Designing a nanobody against an HxlR-type helix-turn-helix protein

The target is an HTH hxlR-type domain-containing protein from Eubacteriales: MKKEPCYLQDFGYERFETIVGMIGGKWKLRIIYMLAFHEVLRYGELKRLLAPITHKMLTNQLKELEKDGLIIRKEYPQVPPKVEYYLSEMGKGLRPVVKAMYEWIEKYDIE

The starting binder is a nanobody (VHH): QVQLQESGGGLVQPGGSLRLSCAASGTTIRNNPMGWYRQAPGKERELVASIIRGVPIYYAESVEGRFTISRDNVKNTLYLQMNSLKPEDTAMYYCRDFVRESWGQGTQVTVSS

Predicted structure:
Amino acid sequence: MKKEPCYLQDFGYERFETIVGMIGGKWKLRIIYMLAFHEVLRYGELKRLLAPITHKMLTNQLKELEKDGLIIRKEYPQVPPKVEYYLSEMGKGLRPVVKAMYEWIEKYDIE
Amino acid sequence: QVQLQESGGGLVQPGGSLRLSCAASGTTIRNNPMGWYRQAPGKERELVASIIRGVPIYYAESVEGRFTISRDNVKNTLYLQMNSLKPEDTAMYYCRDFVRESWGQGTQVTVSS
């Protein structure tokens, strides 16, 4: 009996590295989480919700998320100007991923 | 299977108060991110308050200082205390459980003289 070689170790690793680059680290998934739940947030609201994140870190994380197409920054023409952040359509596609992570924690009762 | 039932809406004069309740069944809300939303006629739905365990409570700027979100884990019920109500608070109010992605049926709040 001849079996096909198993290449599981070759599947998805480079794509996994892409995922890590887009949403990995201490803050990116937390930002995505807050935008998924709150739908629309201003910078100051994000800063408050994510304390103790620094201004420098939050600004950099938001720029990277926007560059990767996961969030949208929208400026409204008013006085004073209003700037809002929300998930893009691609970013909204991560909602099932975040939900699965939550279900995993609940399944194994992890503290 | 998750059901959320809002109540406590009604007609109230400007400056008045109402307390909205959201009774949950089929889920335990203790650890779930929960929120109150509202939608006025002709407007998009907006989040007015949220409660996430371990995260500072969120209030929309338009309601901060006037509304208070809370939950009673024994009764499995989410609340929204609304004080100093204004005509612009007139809307259908909904509660939401983010984990189960479920919404309530809504309760109407009308603020007029």

The site is largely helical. The target's Tyr33, Met34, Phe37 and His38 form its center, with Leu41, Glu45 and Leu49 on one flank and Arg95, Lys99, Tyr102 and Glu106 on another. The nanobody meets it with its three binding loops, CDR1 to CDR3, and part of its framework. Numbering is sequential along each chain and follows no antibody scheme.

All structures and binding outcomes here come from computation, and none has been measured. Each round alters the best design so far, called the parent, and is compared with it.

1. What does N32R do in CDR1? Predicted affinity rises. The binder's Asn32 only grazes the target's Tyr102, whereas the longer, positively charged arginine forms a salt bridge with the target's Glu106, a plausible source of the gain. Elsewhere, the binder's Phe98 picks up the target's Val98, and the binder's Arg96 no longer sits near the like-charged target Arg95. N32R is carried forward.

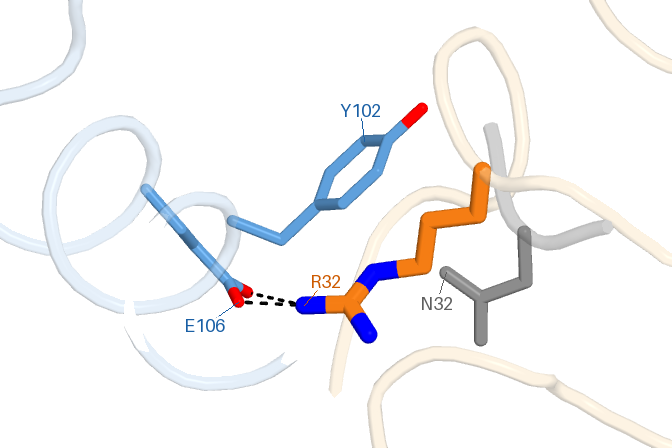
N32R is shown with the old side chain in gray, the new one in orange, and the target's Tyr102 and Glu106 in blue. In every panel, a dashed line is a polar contact in that particular model; the text goes by what most predictions agree on, which may be fewer bonds.

2. How does V99I fare in CDR3? It is predicted to boost binding and joins the parent. Valine touches the target's Lys99 and Tyr102, while isoleucine keeps only Tyr102, and the binder's Phe98 leaves the target's Val98. The extra carbon may fit the tyrosine ring better, but the contacts alone do not explain the gain.

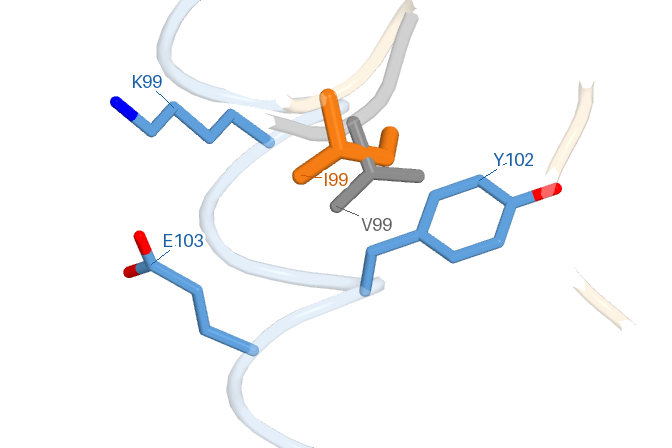
V99I is shown beside the target's Lys99, Tyr102 and Glu103.

3. What follows from I57L/Y58R in CDR2? Predicted affinity falls sharply. In the parent, the backbone of Ile57 hydrogen-bonds to the target's Arg48, and Tyr58 rests against the target's His38 and Leu41. The variant cannot be placed reliably on the target, so its contacts are unknown, and neither change can be blamed alone. The parent stays.

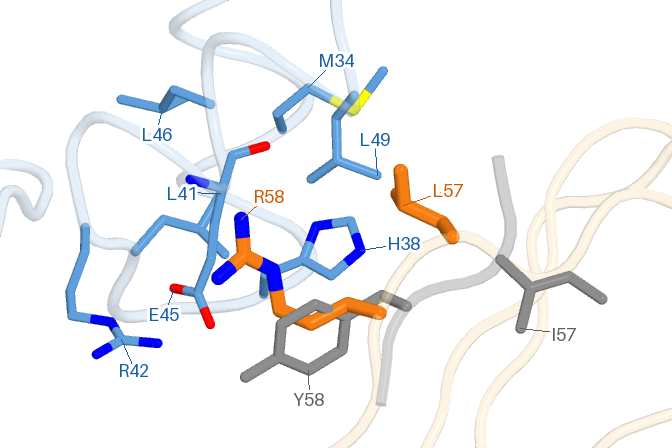
I57L/Y58R is laid onto the parent's pose, near target residues including His38, Leu41 and Glu45.

4. What does Y58R do by itself? Predicted affinity decreases, and the change is dropped. Arginine keeps the tyrosine's contacts with the target's His38 and Leu41 and adds a salt bridge to Glu45. That this is not enough suggests a flat aromatic ring suits the patch better than a flexible, charged chain.

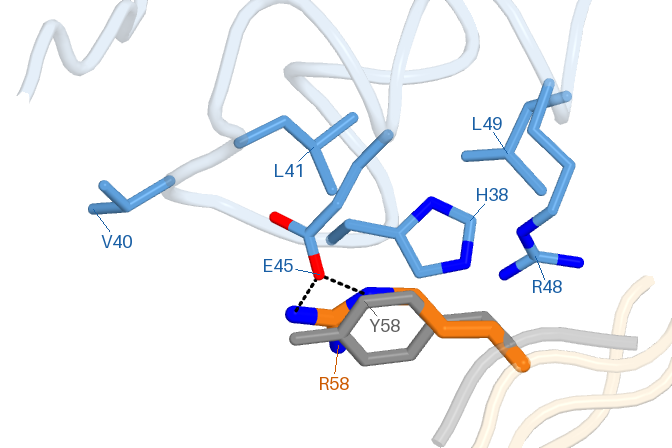
Y58R appears among the target's His38, Leu41, Glu45 and Leu49.

5. How does the design respond to E101Y in CDR3? The change is predicted to diminish binding. Glutamate lies at the edge of contact with the target's Lys99, while tyrosine leans on the target's Arg95. Both neighbors are positive, so giving up a negative charge may cost more than the ring returns. The binder keeps Glu101.

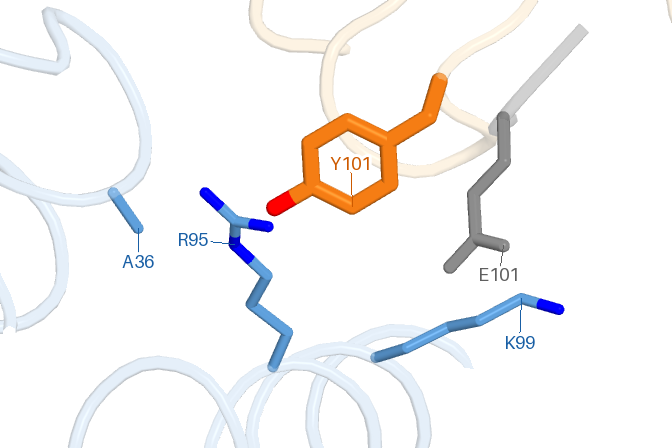
E101Y is drawn with the target's Ala36, Arg95 and Lys99.

6. What comes of V55L/I99L, which puts leucine into both CDR2 and CDR3? Predicted affinity falls steeply, and neither change is kept. The binder's Val55 touches the target's Met34 and Leu49, but Leu55 holds only Met34. The binder's Leu99 keeps the target's Tyr102 and adds Lys99, while the backbone bond from the binder's Ile57 to the target's Arg48 disappears. Leucine branches farther from the backbone than the residues it replaces, so shape may be the problem at either position.

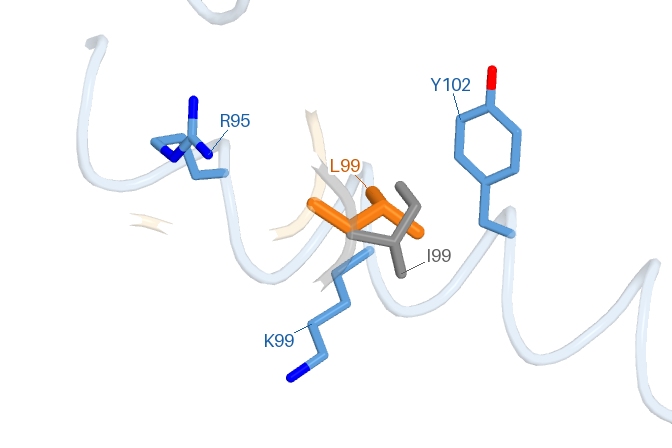
I99L is shown against the target's Arg95, Lys99 and Tyr102.

7. What happens with P33F in CDR1? Predicted affinity decreases greatly, so the binder keeps Pro33. Proline sits against the target's Phe37 and Tyr102, whereas phenylalanine leaves Tyr102 and spreads over Tyr33, Met34, Phe37 and His38. The binder's Tyr58 gains the target's Leu49, but the salt bridge to the target's Glu106 and the backbone bond to its Arg48 are lost. The bulky ring may be shifting the loops out of place.

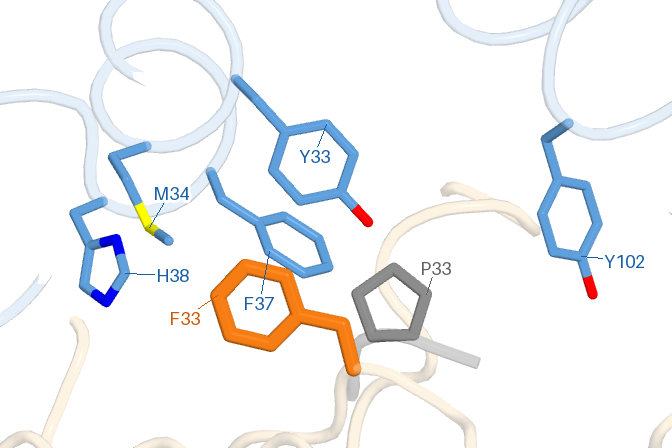
P33F is drawn with the target's Tyr33, Met34, Phe37, His38 and Tyr102.

8. Where does I57P in CDR2 lead? Predicted affinity increases, and the variant becomes the parent. Isoleucine's backbone bond to the target's Arg48 is gone, and proline makes no lasting contact of its own. However, the binder's Pro33 now reaches the target's Tyr33, and the binder's Ile52 reaches the target's Met34. Proline restricts the backbone, so it may help indirectly by holding CDR2 in a favorable shape.

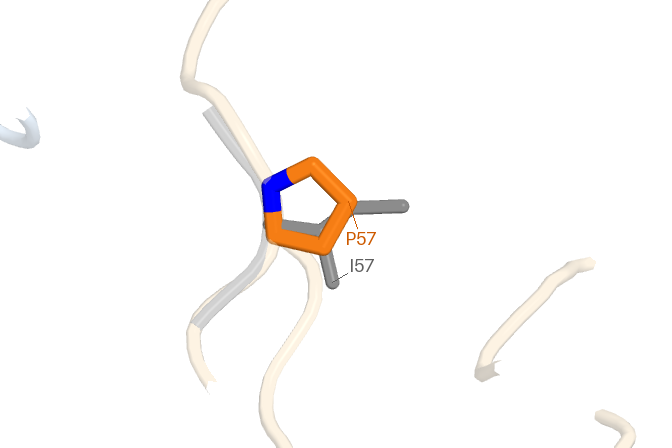
I57P is shown with no target residue near enough to draw.

9. What is the effect of Y58L? It is predicted to diminish binding severely and is set aside. Tyrosine covers the target's His38 and Leu41, while leucine touches His38 and Glu45. The binder's Pro33, Ser50 and Phe98 also lose their packing against the target's Tyr33, Phe37 and Ala36, respectively. Together with round 4, this suggests that position 58 needs a broad ring and that being hydrophobic is not sufficient.

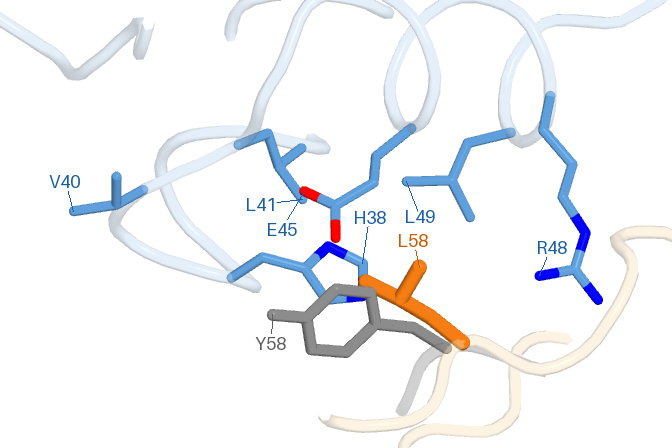
Y58L appears beside the target's His38, Leu41, Glu45 and Leu49.

10. How does F98V play out in CDR3? Predicted affinity falls. Phenylalanine spans the target's Ala36 and Phe37, but the smaller valine reaches only Phe37. The binder's Arg100 gains a salt bridge to the target's Glu106, while the binder's Glu101 loses the one it makes in this parent to the target's Lys99. With charge pairs traded, reduced packing is a likely cause. Phe98 stays in the binder.

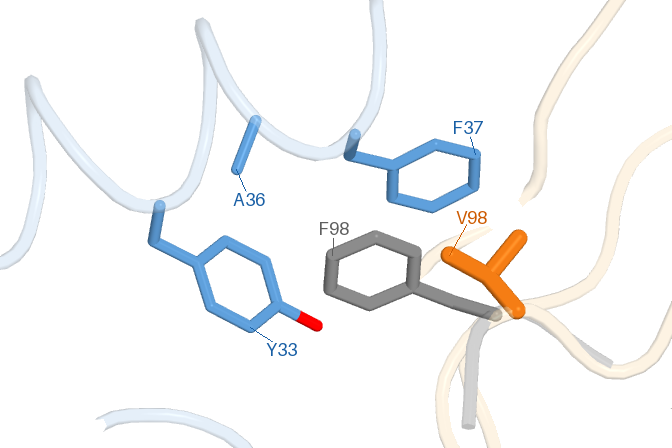
F98V is shown next to the target's Tyr33, Ala36 and Phe37.

11. What does the pair V55L/E101P bring? There is a large decrease in predicted affinity, and the parent is retained. The parent's Val55 nestles against the target's Met34 and Leu49, and its Glu101 pairs with the target's Lys99. No trustworthy arrangement of the new complex emerges. V55L has now appeared in two poorly rated pairs, but neither separates it from its partner.

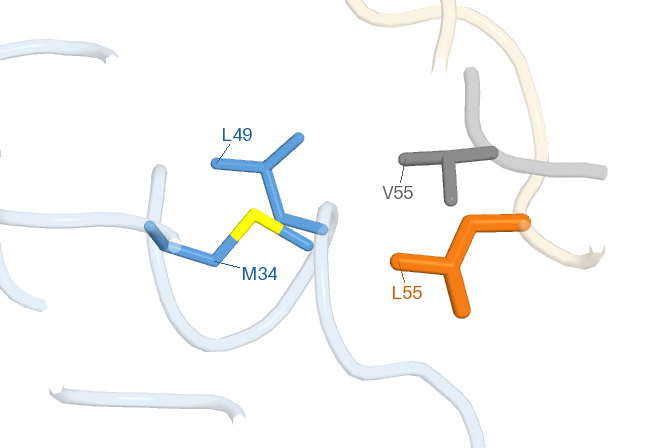
V55L is drawn with the target's Met34 and Leu49.

12. What about P33I? Predicted affinity falls by a wide margin, and the change is discarded. Isoleucine keeps proline's contacts with the target's Tyr33 and Phe37 but misses Tyr102. The binder's Ile52 also leaves the target's Phe37, and the binder's Glu101 loses its salt bridge to the target's Lys99. As in round 7, proline's compact, rigid ring seems hard to replace with something larger.

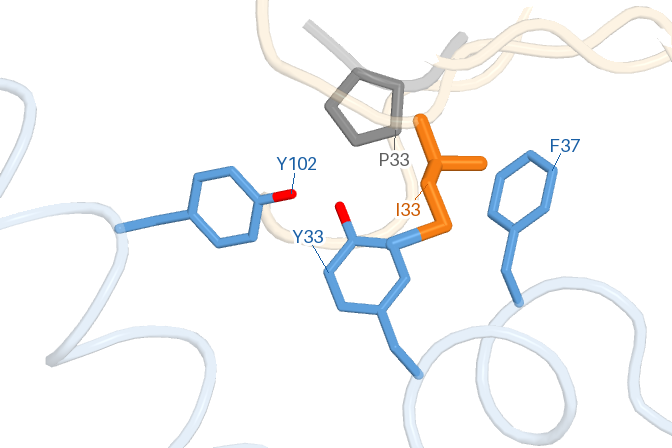
P33I appears with the target's Tyr33, Phe37 and Tyr102.

13. What results from R32L/Y58W? Predicted affinity rises, and both changes enter the parent. Tryptophan keeps tyrosine's hold on the target's His38 and Leu41, extends to Leu49 and hydrogen-bonds to Glu45. Leucine lies against the target's Tyr102, giving up arginine's backbone bond to that residue and its salt bridge to Glu106, which the binder's Arg100 takes over. The binder's Ile52 gains the target's Tyr33, while the binder's Asn31 and Pro33 let go of the target's Tyr102, and the binder's Ser50 leaves the target's Phe37. The larger ring is an appealing explanation, but the credit belongs to the pair.

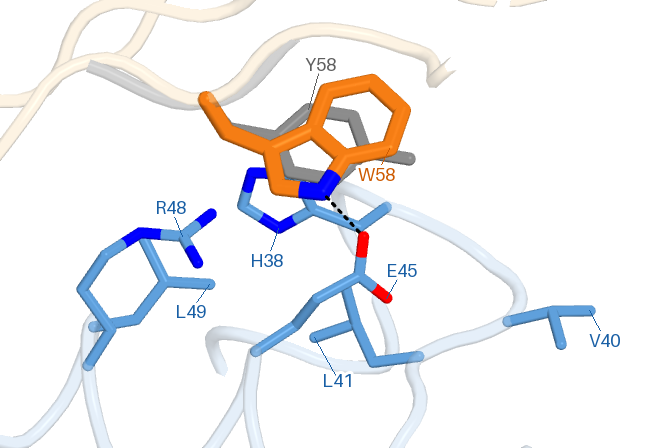
Y58W is shown among the target's His38, Leu41, Glu45 and Leu49.

14. How does I52V fare in CDR2? It is predicted to diminish binding. Isoleucine lies across the target's Tyr33 and Met34, whereas valine, a carbon shorter, touches Phe37 instead. The longer side chain probably fills this hydrophobic spot more completely, and the binder keeps Ile52.

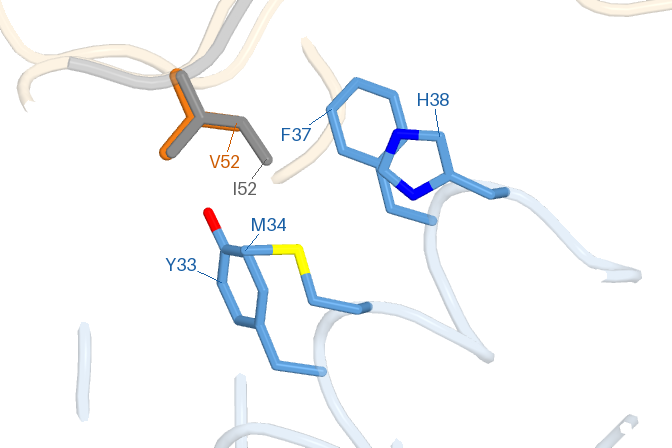
I52V is drawn beside the target's Tyr33, Met34, Phe37 and His38.

15. What happens under P33L/W58V? Predicted affinity decreases sharply, leaving the parent in place. The parent's Pro33 meets the target's Tyr33 and Phe37, and its Trp58 engages the target's His38, Leu41, Glu45 and Leu49. The variant has no dependable modelled position. The result agrees with earlier losses on replacing the proline or the aromatic ring, though each change's share is unknown.

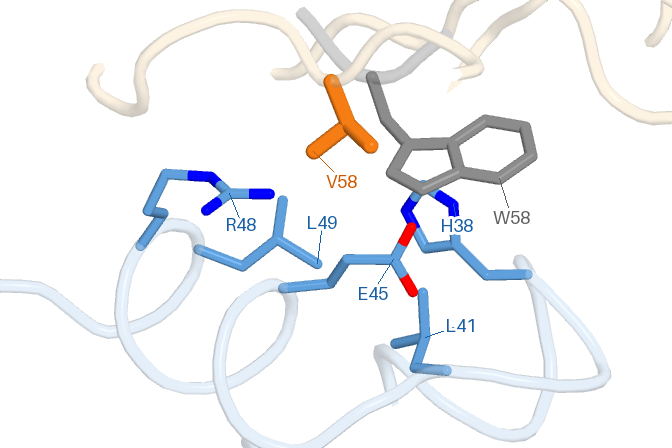
W58V appears with the target's His38, Leu41, Glu45, Arg48 and Leu49.

16. What does N31T do in CDR1? Predicted affinity stays about level. Asparagine only brushes the target's Tyr102 and Glu111, and threonine makes no consistent contact, so there seems to be little at stake. The parent keeps Asn31.

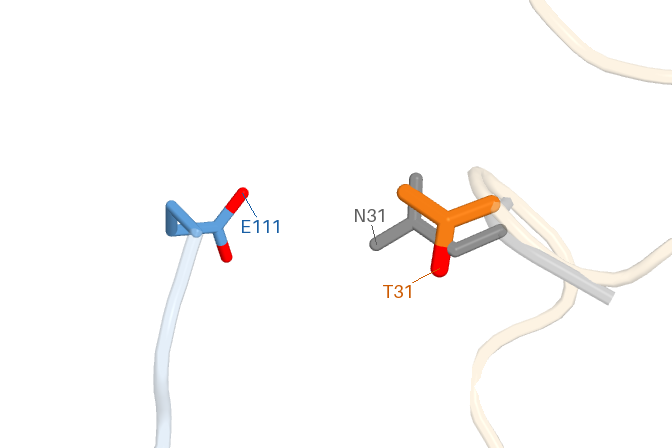
N31T is shown near the target's Glu111.

The best design overall comes from round 13 and carries N32L/I57P/Y58W/V99I relative to the start. Its predicted affinity is far higher than the starting nanobody's, and its interface is modelled with confidence.

Its sequence is: QVQLQESGGGLVQPGGSLRLSCAASGTTIRNLPMGWYRQAPGKERELVASIIRGVPPWYAESVEGRFTISRDNVKNTLYLQMNSLKPEDTAMYYCRDFIRESWGQGTQVTVSS

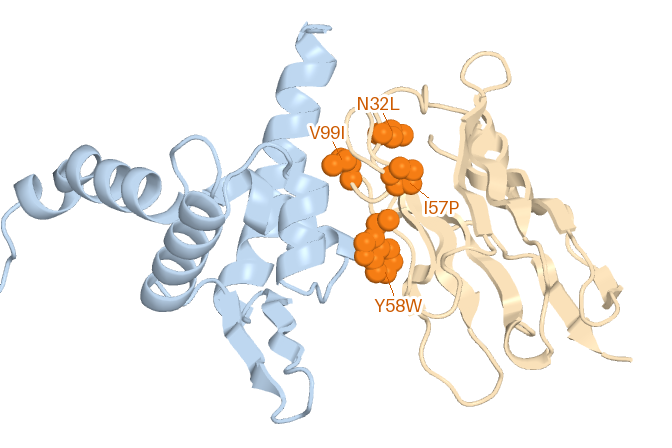
The whole final complex is shown with the target in pale blue, the binder in pale orange, and the side chains that differ from the start as orange spheres.

What, then, does this target want from a binder? At the center, the predictions favor closely fitted hydrophobic side chains: the binder's compact Pro33, its Ile52 and its aromatic Phe98 together cover the target's Tyr33, Met34 and Phe37. They favor a broad ring at binder position 58 over the target's His38 and Leu41, with tryptophan doing best in the company of Leu32. The binder's Val55 spans the target's Met34 and Leu49, and the binder's Leu32 and Ile99 meet the target's Tyr102. Proline is favored at binder position 57 even without a lasting contact.

Around the rim, the best model pairs opposite charges, matching the binder's Arg53, Arg100 and Glu101 with the target's Glu111, Glu106 and Arg95, respectively. On the binder, the predictions argue against enlarging Pro33, shrinking Ile52 or Phe98 to valine, replacing Glu101 with tyrosine and, less certainly, putting leucine at position 55. They also disfavor giving up the ring at position 58, even in exchange for a salt bridge.